The target is a DUF1798 family protein from Exiguobacterium.

Target sequence: MTIEPLLQEIERIYQAGRNGQEYDFQTEVVPFVAKADTLIADWQQNAQNSPYLRPAMVESAVDQLKQLSVQAFQPKTSLKRFNETIKSVRYIDQLMQ

Starting nanobody, numbered sequentially: QVQLVESGGGLVQPGGSLRLSCVDSRSISSKYYTNWYRQAPGKERELVAALPSLGTALYADSVKGRFTISRDNAKNTVYLQMRDLKPEDTAVYYCNLKSPRTGKQIPWGQGTQVTVSS

This is the structural model for those sequences.
Amino acid sequence: MTIEPLLQEIERIYQAGRNGQEYDFQTEVVPFVAKADTLIADWQQNAQNSPYLRPAMVESAVDQLKQLSVQAFQPKTSLKRFNETIKSVRYIDQLMQ
Amino acid sequence: QVQLVESGGGLVQPGGSLRLSCVDSRSISSKYYTNWYRQAPGKERELVAALPSLGTALYADSVKGRFTISRDNAKNTVYLQMRDLKPEDTAVYYCNLKSPRTGKQIPWGQGTQVTVSS
């Protein structure tokens, strides 16, 4: 299982927000974060069984994914830090593929 | 049969505090996430706080910094701690469970009345 579809959606949400897109708290923000949390939990289950990932790498990626799913709606989050976190998680996901 | 029971409402003065409780007789965690809504007379029900995952709470701007949602898994209870209450917080408060995968929700309970008045 890859987390790449979630990362792409997080990036799309973040970039649109930086370009002025506003998101409704009740109908857009909360449902997305709730869905993201289920996808992250599913990914964690698979990643914990990978021979290529140490447990600390999996824990870090899960924490970063949870932060990203909220930060996607916070366009004042540093672009550099956001992109570095995305790249870090993407790398870890690719190691177990 | 799923029943949500809200409690902890009452009459308080502006600036006061209340803690609302929501008891779910089934486990809260495995298929659903908890939300708190409120409905003032003549207005639509609005979402004020959600706990979509353990440790990640989300709040409407109108209550951010004043309300805190938390969960006690041992008691199957979710709380809404309200501080610095204002007259505009006057409403019936409801907890609600939604599936993050499907959006299905459990039927509404009776709610608990919060009245902020001097």
């Amino acid at each position: 299982m890859t987390i790449e579809p979630l990362l792409q959606e997080i990036e799309r949400i973040y970039q649109a927000g930086r370009n002025g897109q506003e998101y409704d708290f009740q109908t857009e923000v909360v449902p997305f974060v709730a869905k993201a949390d289920t996808l992250i939990a599913d990914w964690q289950q698979n990643a914990q069984n990978s021979p290529y990932l140490r447990p600390a790498m999996v824990e870090s990626a899960v924490d970063q994914l949870k932060q990203l799913s909220v930060q996607a709606f916070q366009p004042k989050t540093s672009l550099k830090r956001f992109n570095e976190t995305i790249k870090s998680v993407r790398y870890i996901d690719q190691l177990m593929q | 049969q799923v029943q949500l029971v809200e409690s902890g409402g009452g009459l308080v003065q502006p600036g006061g505090s209340l803690r609302l409780s929501c008891v779910d007789s089934r486990s809260i965690s495995s298929k659903y996430y908890t939300n708190w809504y409120r409905q003032a007379p003549g207005k639509e029900r609005e979402l004020v706080a959600a706990l979509p995952s353990l440790g990640t709470a989300l709040y409407a701007d109108s209550v951010k910094g004043r309300f805190t949602i938390s969960r006690d898994n041992a008691k199957n209870t979710v709380y809404l701690q309200m501080r610095d209450l204002k007259p505009e917080d006057t409403a019936v408060y409801y907890c609600n469970l939604k599936s993050p995968r499907t959006g299905k929700q459990i039927p509404w309970g009776q709610g608990t009345q919060v009245t902020v008045s001097s």

All structures and outcomes here are computed predictions, not experimental measurements.

## Variant 1

What does P100->A/R101->L in CDR3 do to predicted affinity? It raises it, and this variant becomes the parent.

Binder A100 keeps proline's contact with target A34 but loses T38. Binder L101 still meets target T38, giving up arginine's salt bridge to D42. In CDR2, L54 gains a backbone hydrogen bond to target K66, and T56 reaches target V70, so the benefit may be partly indirect.

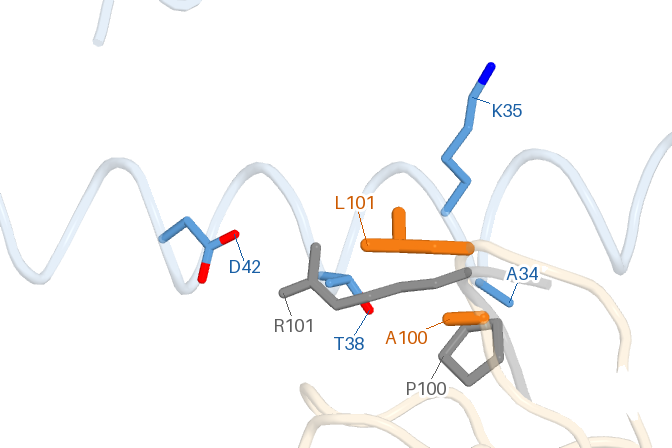
P100->A/R101->L, with old side chains gray, new ones orange, and target A34, K35, T38 and D42 blue. These views use one predicted model apiece and draw its polar contacts as dashes; some don't hold up in repeat predictions, and the text doesn't count them.

## Variant 2

Is P52->D/G55->R in CDR2 predicted to enhance binding? No, it reduces it sharply, and the parent stays.

In the parent, P52 rests against target V33, A34 and D37, while G55 grazes D37. The variant cannot be placed reliably. One possible cause is repulsion between the new aspartate and target D37.

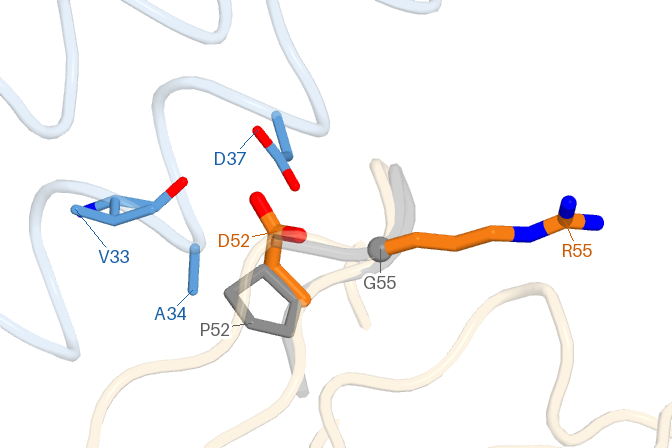
P52->D/G55->R laid onto the parent's pose, beside target V33, A34 and D37.

## Variant 3

Is S30->P/S53->A favourable or unfavourable for modelled binding? Neither; it looks neutral and is not kept.

CDR1 position 30 hydrogen-bonds to target T38 through its backbone, which proline preserves. CDR2 position 53 only skims target D37 and T38 either way. Binder T56 trades target V70 for V33 and a hydrogen bond to D37.

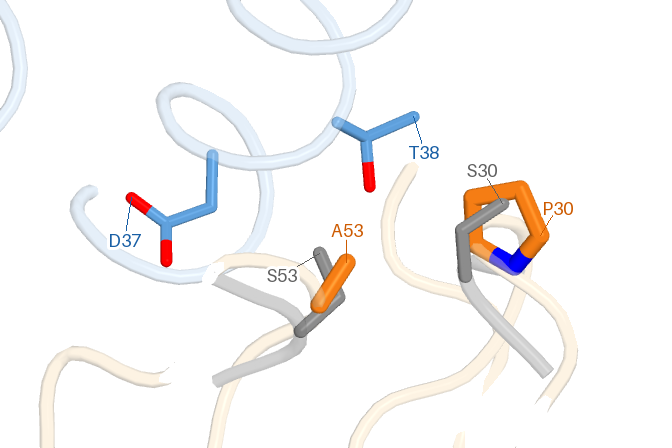
S30->P/S53->A beside target D37 and T38.

## Variant 4

Is Y33->G/P52->G expected to be affinity-enhancing, affinity-reducing or neutral? Neutral, so the parent stays.

Removing the CDR1 tyrosine ring loses contact with target V30 and A34, and binder G52 retains only a light touch on D37. Binder T56 again moves from target V70 to V33, now bonding to D37 through both backbone and side chain, which may offset the losses.

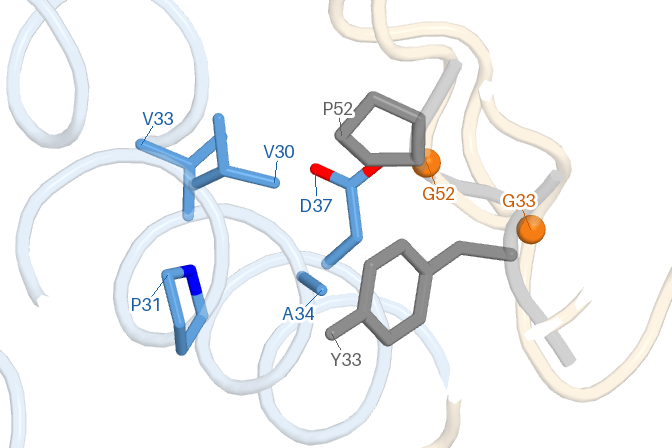
Y33->G/P52->G with target V30, V33, A34 and D37.

## Variant 5

Is the nanobody predicted to bind better with S53->P/G103->Q? No, far worse, and both changes are dropped.

The parent's S53 lies at the fringe of target D37 and T38, and its G103 in CDR3 has no lasting contact. Such light contacts do not explain why the variant finds no dependable pose. Proline's rigid backbone might distort CDR2.

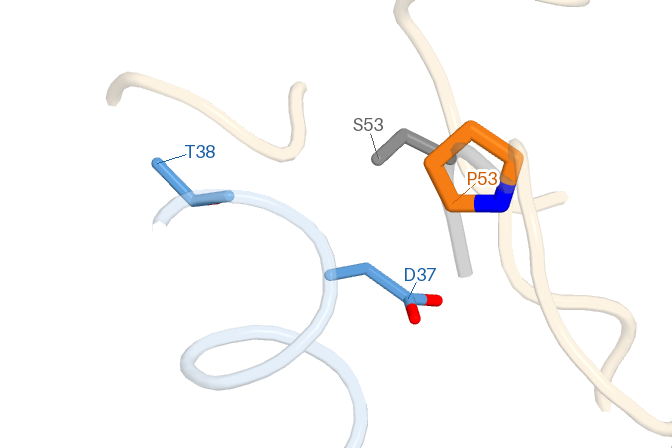
S53->P beside target D37 and T38.

## Variant 6

What does L54->Y/L58->E in CDR2 do to computed affinity? It lowers it greatly, so the parent stands.

Binder L54 nestles against target D37, I40 and K66, with backbone hydrogen bonds to D37 and K66. Binder L58 covers target F25, V30 and V33. The variant's placement is uncertain. Burying glutamate on that hydrophobic patch is probably costly, and tyrosine may crowd its site.

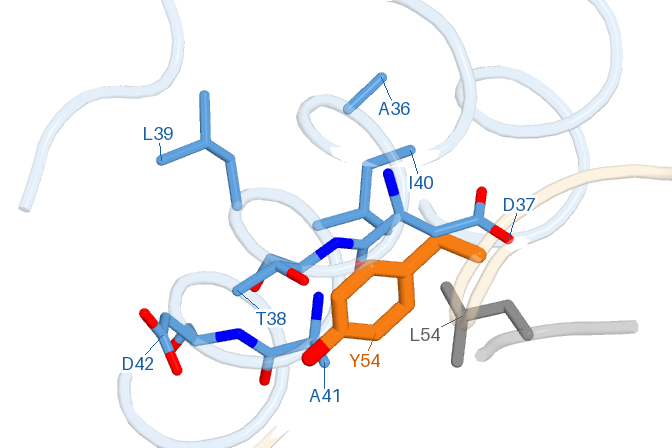
L54->Y laid onto the parent's pose, near target D37, I40 and A41.

## Variant 7

How does Y33->W/L58->M affect predicted affinity? It reduces it steeply, and the variant is discarded.

The parent's Y33 and L58 together cover target F25, V30, V33 and A34. Both replacements are hydrophobic, yet no convincing pose emerges. Shape may matter here as well as greasiness, though neither change is tested alone.

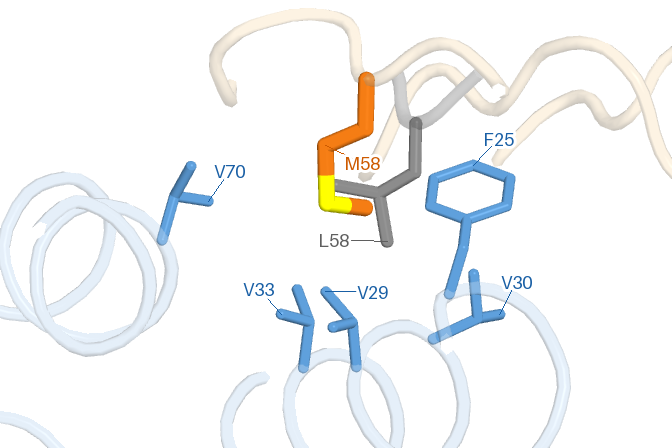
L58->M with target F25, V30, V33 and V70.

## Variant 8

Does N35->L/Y59->R/L101->F enhance modelled binding? No, it greatly reduces it, and the parent is retained.

Binder F101 spreads across target K35, T38 and L39, where leucine met only T38. Binder positions 35 and 59 still just brush target V30 and F25, respectively. The contacts do not explain the loss, and a broader footprint evidently guarantees nothing.

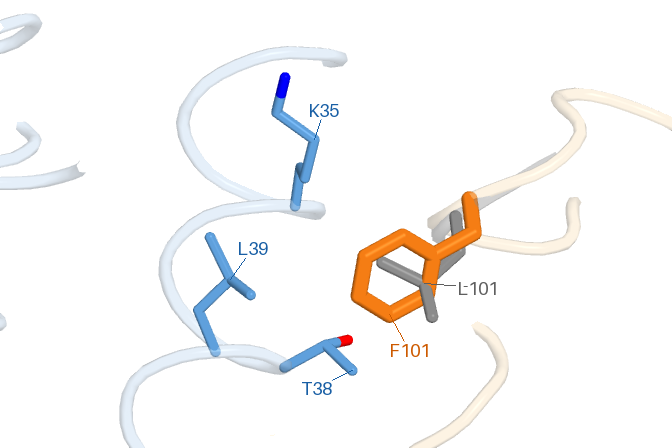
L101->F beside target K35, T38 and L39.

## Variant 9

Is Y33->D/Y59->S favourable or unfavourable for predicted binding? Strongly unfavourable, so it is dropped.

The parent's Y33 lies against target V30 and A34, while its Y59 hardly reaches F25. The variant has no reliable pose. Since glycine at 33 is tolerated in variant 4, a charge beside nonpolar residues seems a likelier problem than the missing ring. S59 may also contribute.

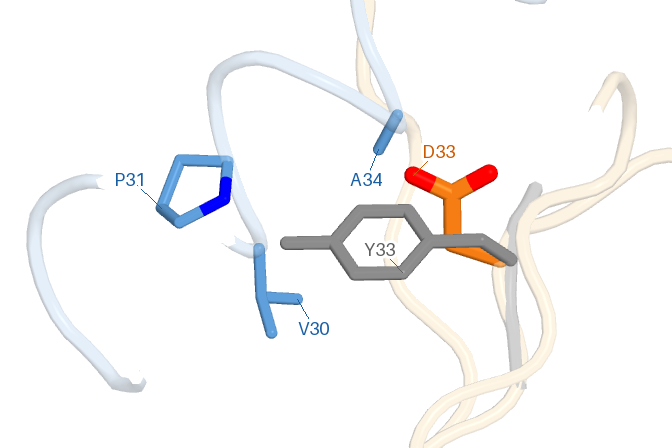
Y33->D laid onto the parent's pose, near target V30, P31 and A34.

## Variant 10

Would you class S30->P/P52->A as enhancing, reducing or neutral for predicted affinity? It is affinity-enhancing and becomes the parent.

Binder P30 keeps the backbone bond to target T38. The smaller A52 leaves target V33 and A34 but stays against D37. Binder T56 exchanges target V70 for V33 and hydrogen-bonds to D37 through backbone and side chain. Alanine may let CDR2 settle better, although the same T56 shift brings no net gain in variant 4.

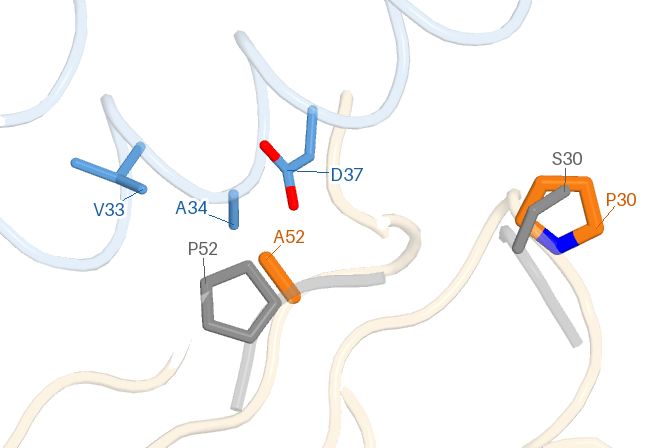
S30->P/P52->A with target V33, A34 and D37.

## Variant 11

Is binding expected to improve with Y33->I/L54->V? No, it is far worse, and the parent stays.

In the parent, Y33 contacts target V30 and A34, and L54 sits among target D37, I40, A41 and K66. The variant cannot be positioned with confidence. Both replacements branch close to the backbone and may fit these helical surfaces poorly.

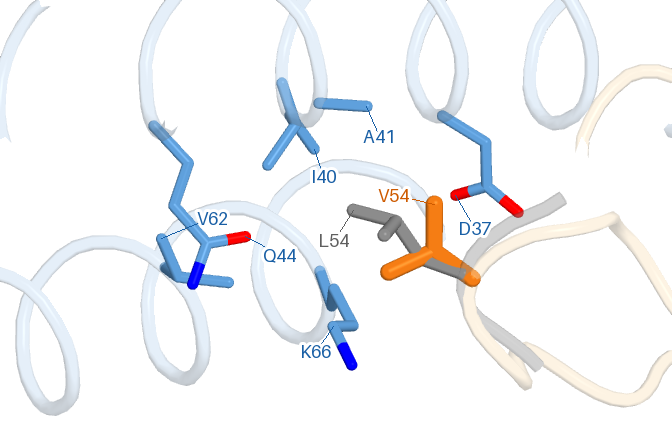
L54->V with target D37, I40, A41 and K66.

## Variant 12

What does P30->T/T34->M in CDR1 do to computed affinity? Nothing meaningful; it holds steady, and the parent is kept.

Binder T30 maintains the backbone bond to target T38, which apparently needs no particular side chain. Binder position 34 makes no persistent target contact before or after.

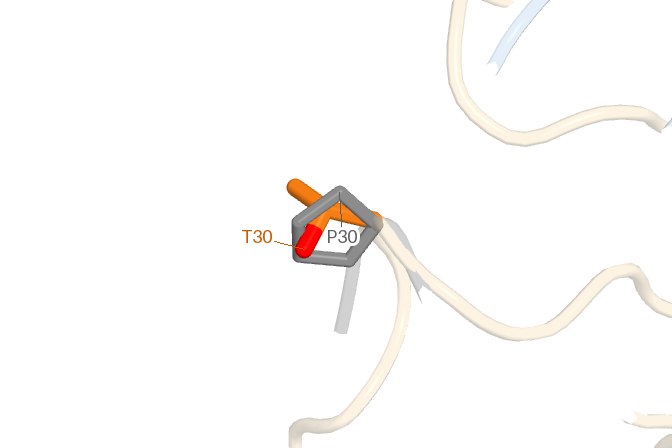
P30->T, with no target residue near enough to draw.

## Variant 13

What does P30->N/Y59->F/L101->I do to predicted affinity? It leaves it about the same, and nothing is carried forward.

Binder N30 retains the backbone bond to target T38, and I101 leans on T38 as leucine does. Binder F59, lacking tyrosine's hydroxyl, still grazes target F25. The preserved contacts fit the neutral result.

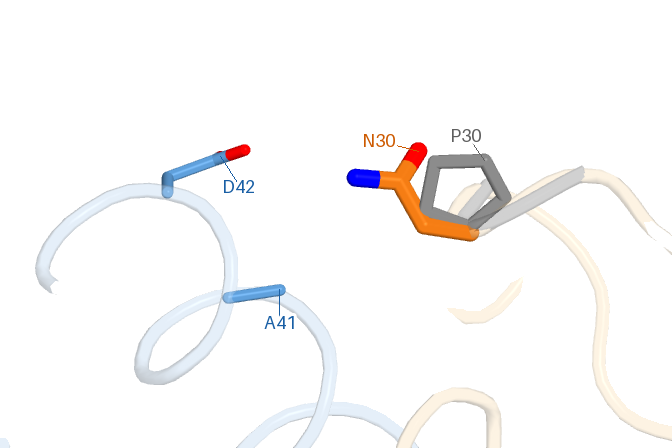
P30->N near target A41 and D42.

## Variant 14

Does L58->G/Y59->H enhance modelled binding? No, it reduces it severely and is discarded.

Binder G58 gives up leucine's hold on target F25, V30 and V33, leaving only a faint touch on F25. Binder position 59 remains marginal to F25. Uncovering this hydrophobic patch is the likeliest cause.

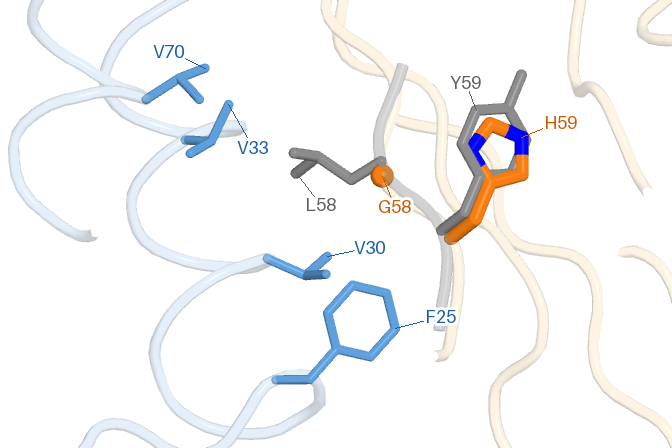
L58->G/Y59->H with target F25, V30, V33 and V70.

## Variant 15

Is P30->R/G103->Q/I106->S favourable or unfavourable for predicted binding? Favourable, and it becomes the parent.

Binder R30 keeps the backbone bond to target T38, while its long, positive side chain lies along A41 and D42, forms a salt bridge with D42 and hydrogen-bonds to Q45. In CDR3, Q103 gains target P31, L101 loses target T38, and position 106 remains without steady contact. Arginine plausibly helps, but its effect is not isolated.

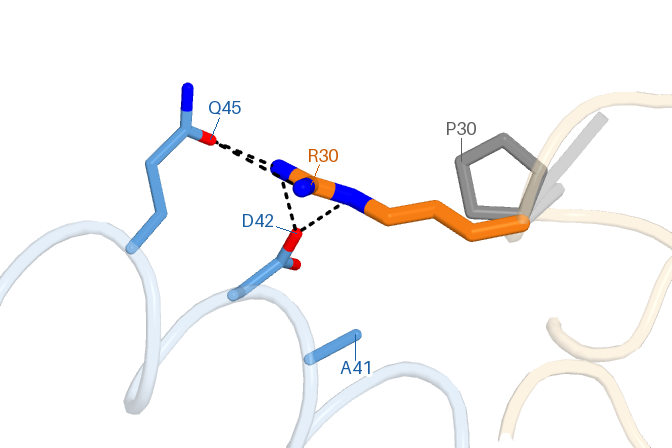
P30->R beside target A41, D42 and Q45.

## Variant 16

Is the nanobody predicted to bind better with Y33->V/T56->F? No, much worse, so the parent stands.

Binder V33 keeps target A34 but loses V30. Binder F56 touches target V33, D37, I40, K66 and S69 but forfeits threonine's hydrogen bonds to D37, which binder S53 now engages. Binder R30 no longer lies against target A41 and D42, and Q103 leaves target P31. The bulky ring may push the interface out of register.

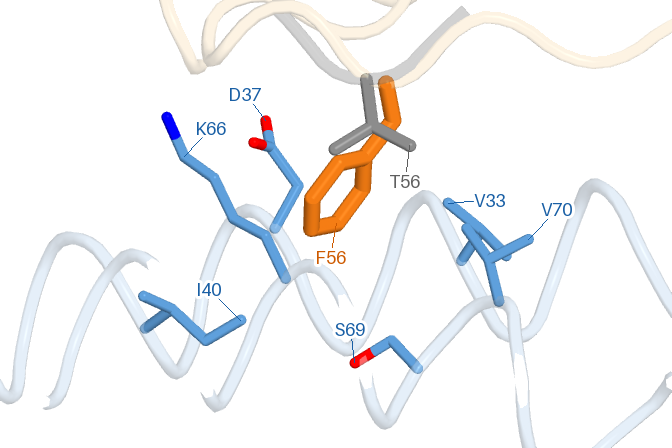
T56->F with target V33, D37, I40, K66 and S69.

## The resulting design

Variant 15 is the best overall and is predicted to bind far better than the starting nanobody. It carries S30->R/P52->A/P100->A/R101->L/G103->Q/I106->S.

Final sequence: QVQLVESGGGLVQPGGSLRLSCVDSRSISRKYYTNWYRQAPGKERELVAALASLGTALYADSVKGRFTISRDNAKNTVYLQMRDLKPEDTAVYYCNLKSALTQKQSPWGQGTQVTVSS

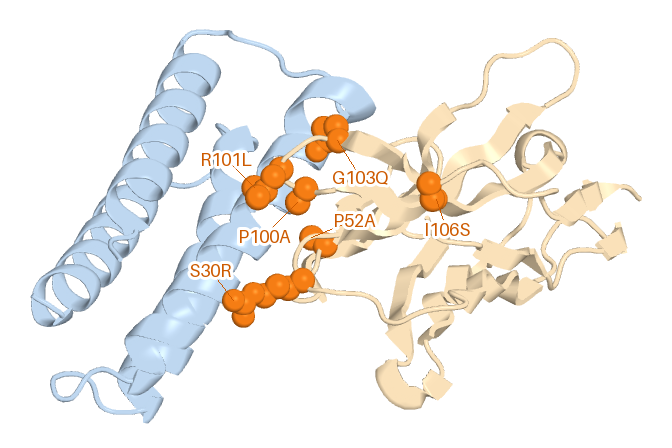
The final complex, with the target pale blue, the binder pale orange and side chains that differ from the start as orange spheres.

## What this target wants

The predictions favour hydrophobic cover over target F25, V30, V33 and A34, supplied by binder L58 with Y33, L47, A50, A60 and A100. Around target D37, they favour a small A52, leucine at 54 and a hydrogen-bonding T56. Binder position 30 bonds to target T38 through its backbone with every residue tried, and arginine there also reaches D42 and Q45. Binder Q103 adds contact with target P31.

The warnings are inferences, because every variant combines changes. The predictions argue against acidic residues at binder positions 33, 52 and 58, proline at 53, a bulky ring at 56, and replacing L54 or L58. Tyrosine is the safest choice at 33, although glycine is tolerated alongside G52.